# Fitting a nanobody to a Muldoonvirus glutaredoxin

This site on a Muldoonvirus glutaredoxin mixes greasy loop side chains with exposed backbone and helix-borne arginines. A binder must cover the nonpolar surface without stranding polar groups away from water. Nothing here is measured: all structures and effects are predictions.

Target sequence: MIKVYGLPKRVENCYACKRTRQVLDALGVEYKYHEIYEMAGVISWKPGMRAVMQEARAVHGHSSVPLVYSGDTYVGGLRKLLEHLESLGYDTDI

Starting nanobody: EVQLVESGGGLVQAGGSLRLSCVASGINFEDDLMAWYRQPPGNERDWVATIVGAHPDYADSVKGRFTVSRDNAKNTLYLQMNSLEPEDTATYYCWDSDNKIWGQGTLVTVSS

The predicted pose of the binder on its target:
Amino acid sequence: MIKVYGLPKRVENCYACKRTRQVLDALGVEYKYHEIYEMAGVISWKPGMRAVMQEARAVHGHSSVPLVYSGDTYVGGLRKLLEHLESLGYDTDI
Amino acid sequence: EVQLVESGGGLVQAGGSLRLSCVASGINFEDDLMAWYRQPPGNERDWVATIVGAHPDYADSVKGRFTVSRDNAKNTLYLQMNSLEPEDTATYYCWDSDNKIWGQGTLVTVSS
């Protein structure tokens, strides 16, 4: 199961987050998209998301979005996801 | 204790620029979800910009004119405001989501 952590879809200005979803959708790869914060009322972290992002920074040096895992295995951002998918036999030139 | 202090507000003519600062004390905000809000006279507090890590997001009304950034060494959040319009007149507040605190605000007045 691919897990993608990124900006809220509603106000997203992150091309890489959007492209990640587009590629996974087009390839039929199962994934879960976790919005890291919510915009209802005052902006706040969604439950558990601060911890996810903090760990990615501390353990993997990853401080950007999207943040991608395969199960519990760190993958990286968009470029690393594409490399990961190609290693599994997907054609990511779409 | 933990405080956020905004500065850099003032009176500016339409088309002008201002740079707001928000200095945090009593905390290290490096990993915090930070935002700028503004409250126009007689209106509700509106979202302006958000930053997490180095990744910003903006309200449509300010996109392309405002830039949020963070200097973690100085524990300071910035809002660069260009091409200011009278509708940008408001008290600007910084918000730290992790500590759930507001600054006291800095007034920006844009005259025509």

Residues are numbered sequentially along each chain, without an antibody numbering scheme. Every mutation is in the binder, and each trial starts from, and is compared with, the best design so far.

## CDR2 and CDR1

What does Ala54Ser + His55Ile do in CDR2? Predicted binding is stronger, and both mutations are kept. Ile55 retains histidine's contacts with target Leu7 and Val65 and trades Cys14 for Ser64, while Ser54 grazes target Ser63, where alanine had no steady contact. Isoleucine plausibly suits these nonpolar neighbors, though either mutation could be responsible.

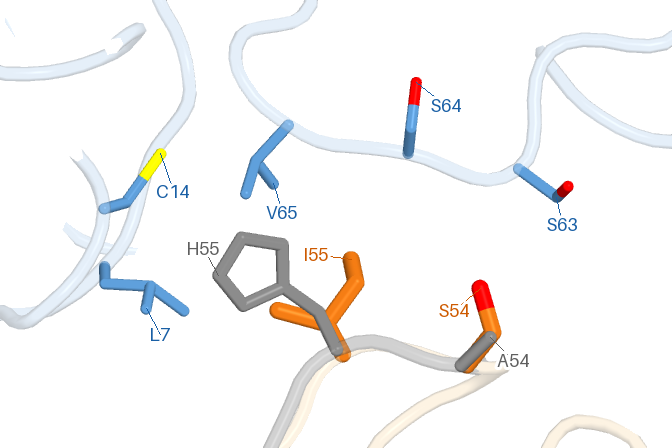
Ala54Ser + His55Ile near target Leu7, Ser63 and Val65, with old side chains gray, new ones orange and target residues blue. The close-ups each come from a single predicted structure, whose polar contacts are dashed; a bond that most other predictions lack is treated as absent in the text.

How does Asp57Gly, in the same loop, fare? It strengthens predicted binding and is carried forward. Aspartate lay against target Val11 and Asn13, hydrogen-bonding to the latter. Glycine only skims them, and binder Lys63 also loses its bond to Asn13. Relief from crowding, or from burying a charge, may outweigh those losses.

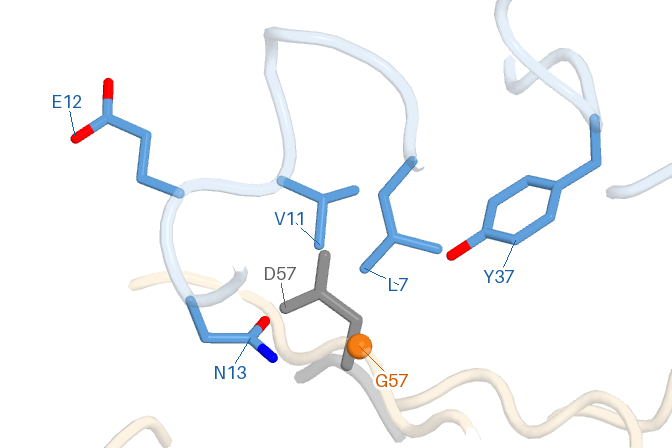
Asp57Gly beside target Val11, Asn13 and Tyr37.

What follows from Phe29Ile + Ile55Tyr? Predicted binding weakens. CDR1 position 29 has no lasting target contact either way. Tyr55 reaches target Cys14 and keeps Val65 but gives up Leu7 and Ser64, suggesting that the ring fits less well than isoleucine.

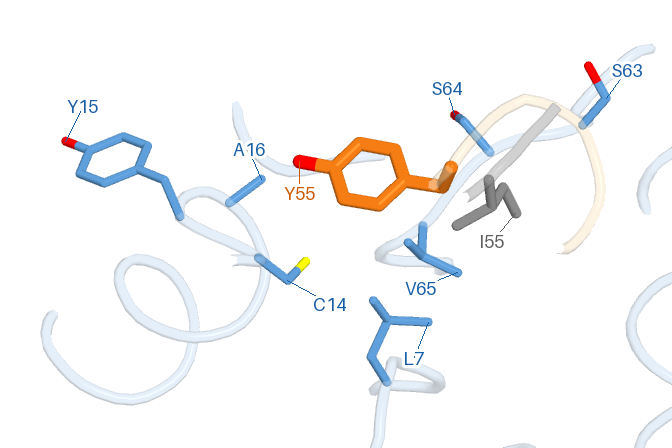
Ile55Tyr among target Leu7, Cys14, Ser64 and Val65.

And Gly53Arg in CDR2? Predicted binding is far weaker. Glycine made no steady contact, and the variant cannot be placed reliably on the target. Repulsion from nearby target Arg57 is one possible cause.

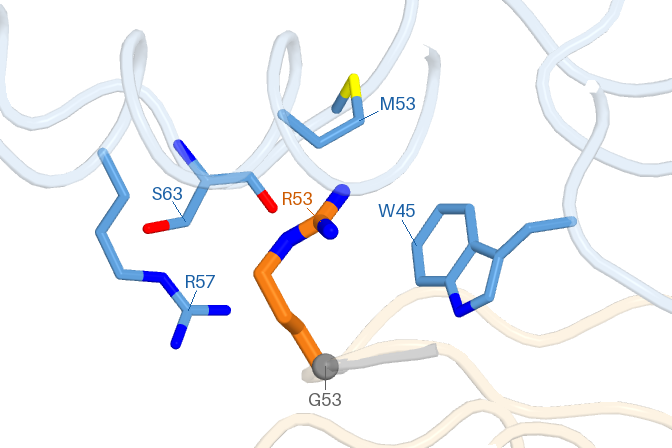
Gly53Arg laid onto the earlier design's pose, near target Trp45, Met53 and Arg57.

What about Asp32Thr in CDR1? Predicted binding is essentially unchanged, and Asp32 stays. Threonine loses the salt bridge to target Arg50 and forms nothing in its place, so that charge pair appears dispensable.

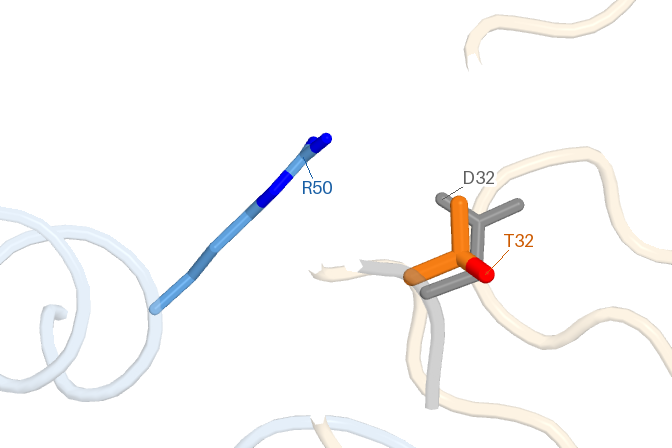
Asp32Thr with target Arg50.

## CDR3 and the target loop around Ile43

How does the interface respond to Ser97Arg? Predicted binding becomes much weaker. This CDR3 serine hydrogen-bonds to the backbone of target Ile43, and with arginine no trustworthy arrangement emerges. A long, charged side chain probably cannot fit where the small hydroxyl sits.

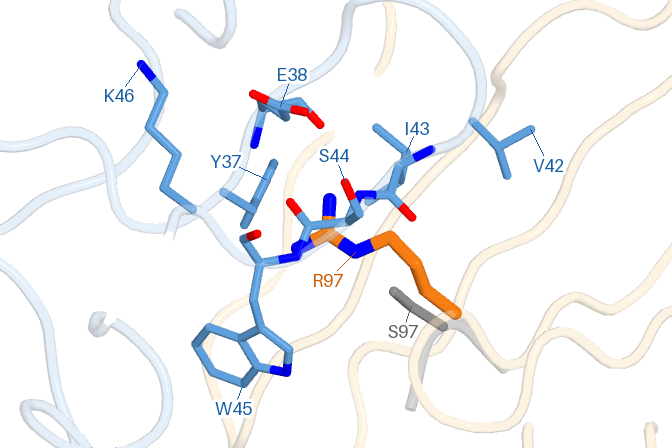
Ser97Arg laid onto the earlier design's pose, beside target Ile43, Ser44 and Trp45.

What comes of Tyr58Gly + Asp98Ser? The pair weakens predicted binding. In CDR2, Tyr58 rested against target Asn13 and made a backbone hydrogen bond with it, whereas glycine hardly reaches it. In CDR3, Ser98 reduces a salt bridge with target Arg50 to a hydrogen bond and drops the bond to Trp45. Binder Ser97 also releases target Ile43, so several losses may contribute.

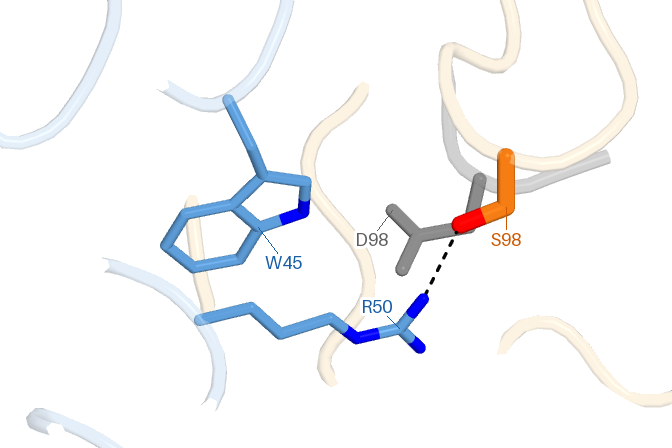
Asp98Ser with target Trp45 and Arg50.

Where does Ser97Gln lead? It gives weaker predicted binding. Glutamine leans on target Ser44 but lacks serine's bond to the Ile43 backbone, and a new contact between binder Tyr37 and target Val42 does not compensate. Together with the arginine trial, this suggests that the bond needs a short side chain.

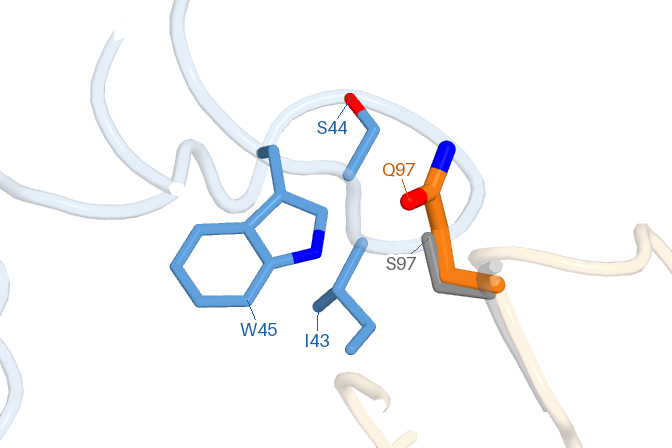
Ser97Gln beside target Ile43, Ser44 and Trp45.

## CDR2 and the target loop around Asn13

What happens with Gly57Val? Predicted binding is far weaker. Valine presses against target Leu7, Val11 and Asn13, where glycine made only glancing contacts, but framework Trp47 loses its contact with Val11. Since glycine also outdoes aspartate, this spot seems to leave little room for a side chain.

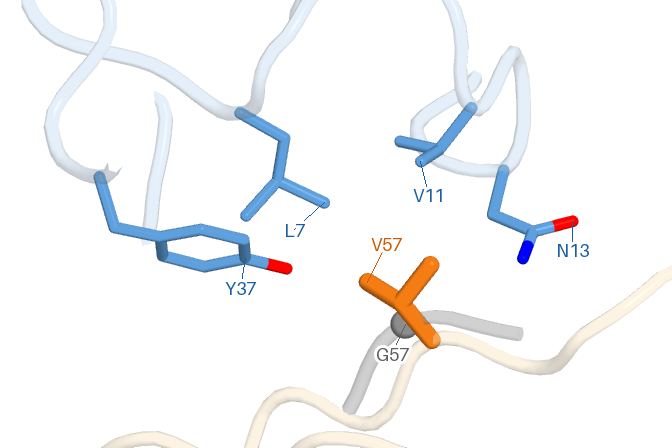
Gly57Val among target Leu7, Val11 and Asn13.

And Pro56Thr, one residue earlier? Predicted binding stays about level, so proline remains. Its backbone hydrogen bond with target Asn13 gives way to faint contacts with Leu7 and Asn13. Neither the ring nor that bond seems essential.

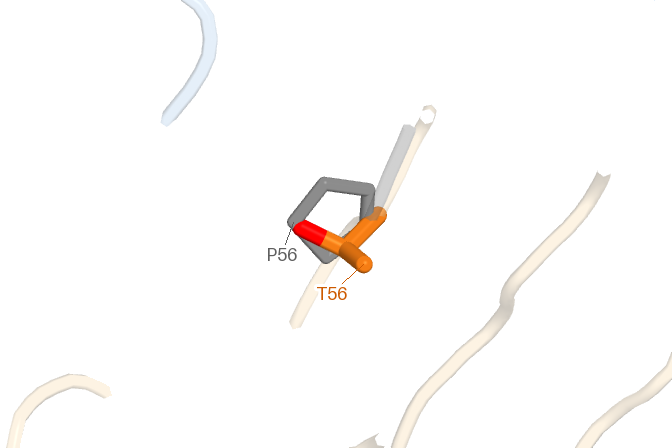
Pro56Thr, with no target residue close enough to be drawn.

How does the CDR2 pair Thr50Ser + Gly57Ser compare? Predicted binding is weaker. Both serines hydrogen-bond to target Tyr37, which Thr50 previously nestled against, and Ser57 meets Val11. However, binder Trp47 loses target Ile43, and binder Tyr58 loses its backbone bond with Asn13. The new bonds may come at the expense of the surrounding fit.

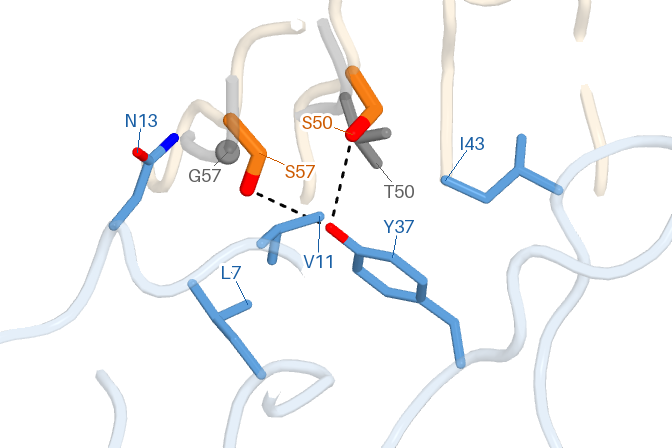
Thr50Ser + Gly57Ser near target Val11, Asn13, Tyr37 and Ile43.

## The target surface from Val42 to Val65

What is the effect of Gly53Asn + Ile55Phe? These CDR2 mutations weaken predicted binding. Asn53 adds a contact with target Ser63, and Phe55 touches the same Leu7, Ser64 and Val65 as isoleucine. The contacts do not explain the decline.

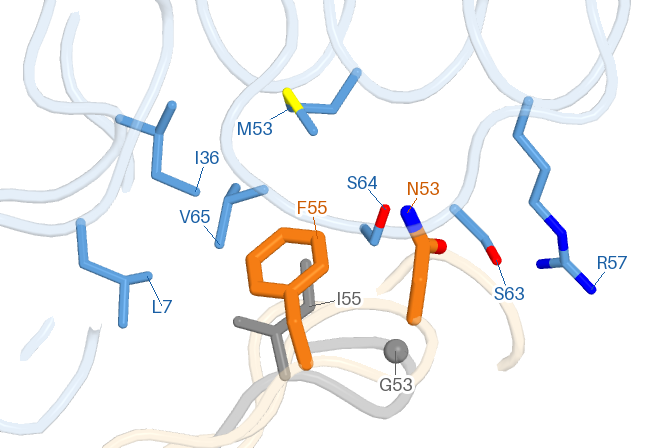
Gly53Asn + Ile55Phe near target Leu7, Ser63, Ser64 and Val65.

How does Trp95Phe + Asp98Ser play out in CDR3? Weaker binding is predicted. Phenylalanine still covers target Val42 but lacks tryptophan's ring NH and loses the bond to the Ile43 backbone. Ser98 again gives up the Trp45 bond and keeps only a hydrogen bond to Arg50. Both trials containing Asp98Ser decline, but neither isolates it.

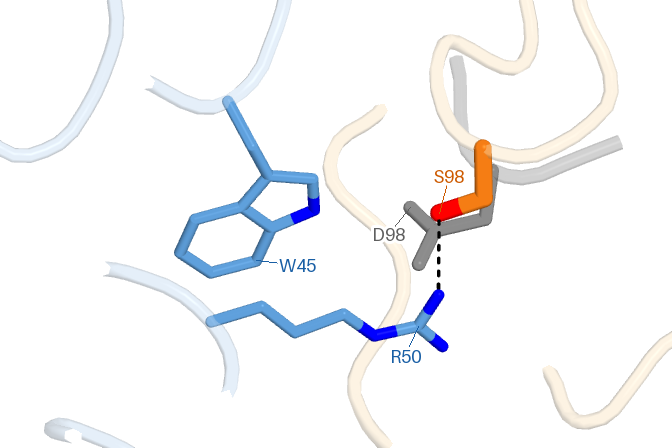
Asp98Ser beside target Trp45 and Arg50.

What does Gly53Tyr + Pro56Glu do in CDR2? Predicted binding is stronger, and this becomes the best design so far. Tyr53 lies against target Arg57 and Ser63, which glycine did not engage, while Glu56 preserves the backbone bond with Asn13. Binder Ser54 now bonds to the Ser63 backbone, Ile55 reaches target Ile36, and Ala35 meets target Ile43, although binder Asp31 loses its salt bridge with Arg57. An aromatic ring is a good partner for arginine, but the credit belongs to the pair.

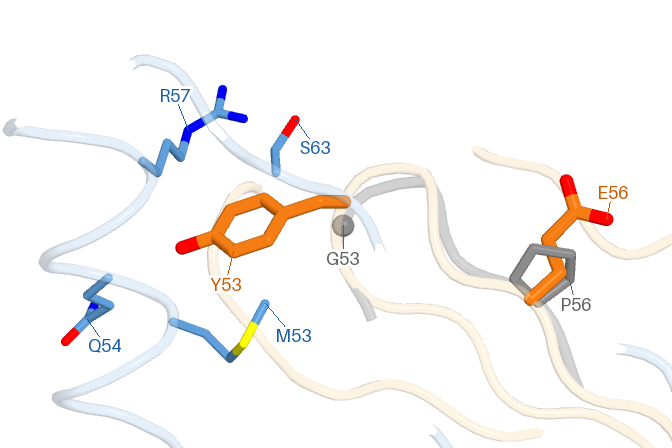
Gly53Tyr + Pro56Glu near target Met53, Arg57 and Ser63.

What results from Ala35Asp + Ile55Arg? Predicted binding turns far weaker. In CDR1, Asp35 puts a charge against target Ile43, where alanine offered a methyl group. Arg55 gains target Cys14 and a bond to the Val65 backbone but abandons Ile36, Ser63 and Ser64. Binder Tyr53 also leaves target Arg57, as Asp31 regains its salt bridge. Both new charges adjoin nonpolar surface, which probably makes their loss of water costly.

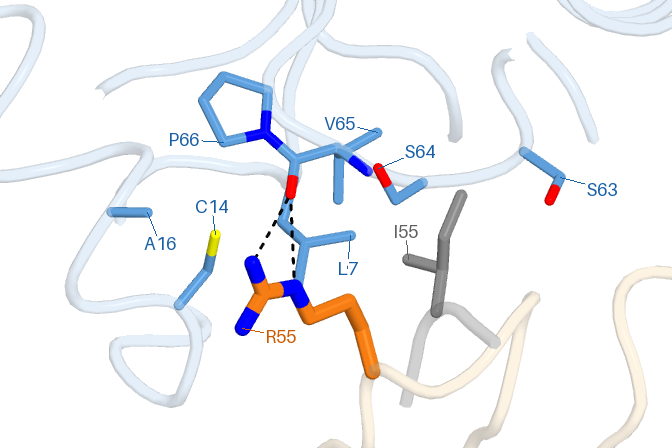
Ile55Arg among target Leu7, Cys14, Ser64 and Val65.

And Tyr53Asp + Glu56Thr in CDR2? Predicted binding is much weaker. Asp53 bonds to target Tyr37 instead of contacting Arg57 and Ser63, and Thr56 leaves Asn13 to brush Ile43. Binder Glu30 loses its salt bridge to Arg57 while Asp31 gains one, and the Ser54 bond disappears. These changed partners suggest that the binder shifts. Threonine at 56 was tolerated earlier, which casts suspicion on losing the tyrosine.

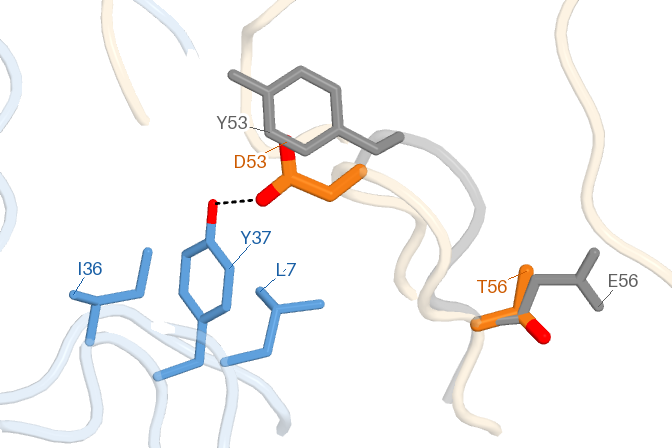
Tyr53Asp + Glu56Thr near target Leu7, Ile36 and Tyr37, with the old binder laid onto the new pose.

What about Ala35Phe in CDR1? It greatly weakens predicted binding. Phenylalanine touches target Ile43 as alanine did, but binder Leu33 and Tyr37 lose their side-chain contact with it, and Trp47 loses target Val11. The large ring probably pushes its neighbors away.

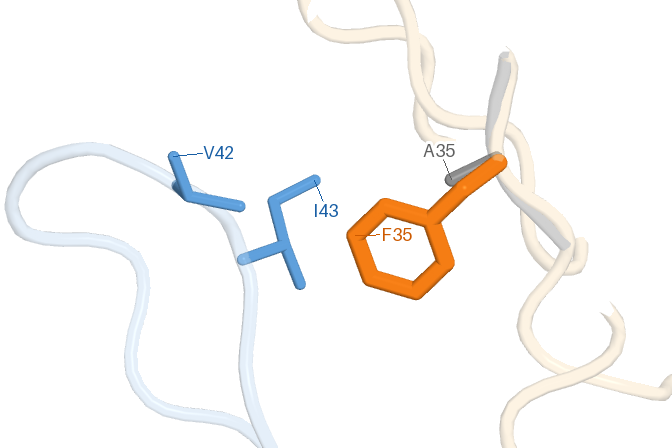
Ala35Phe beside target Val42 and Ile43, with the old binder laid onto the new pose.

## What the target wants from a binder

The best design overall carries Gly53Tyr + Ala54Ser + His55Ile + Pro56Glu + Asp57Gly, all in CDR2. Its interface is modelled with confidence, and its predicted binding is far stronger than the starting nanobody's.

Final sequence: EVQLVESGGGLVQAGGSLRLSCVASGINFEDDLMAWYRQPPGNERDWVATIVYSIEGYADSVKGRFTVSRDNAKNTLYLQMNSLEPEDTATYYCWDSDNKIWGQGTLVTVSS

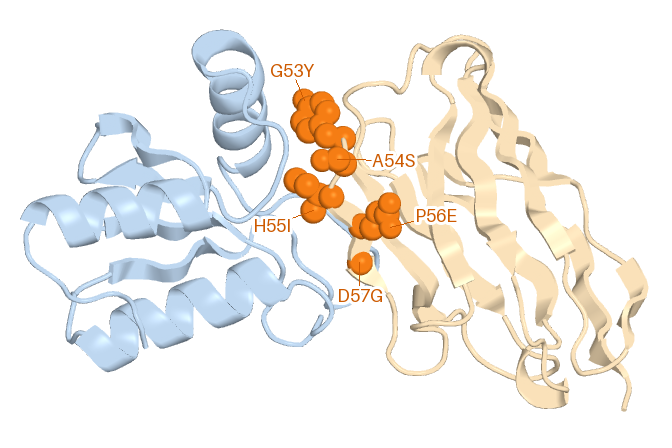
The whole final complex, with the target pale blue, the binder pale orange and side chains that differ from the start as orange spheres.

The predictions favor a close fit around target Val42 and Ile43, supplied by binder Leu33, Tyr37, Trp47, Trp95, Trp102 and a small Ala35. Binder Tyr37, Trp95 and Ser97 hydrogen-bond to the Ile43 backbone. Target Arg50 pairs with the binder's acidic Asp98, and target Arg57 with Glu30.

In CDR2, they favor an aromatic residue at 53 against target Arg57, serine at 54 by the Ser63 backbone, and a branched nonpolar residue at 55 against Leu7, Ile36 and Val65, though these were only tested in pairs. Glycine is preferred at 57, while 56 is more permissive, as is CDR1 position 32.

The predictions argue against bulk at binder positions 35 and 57, long side chains at 97, arginine at 53, and probably charges against the nonpolar patches. An added contact is of little use if it disturbs the fit around it.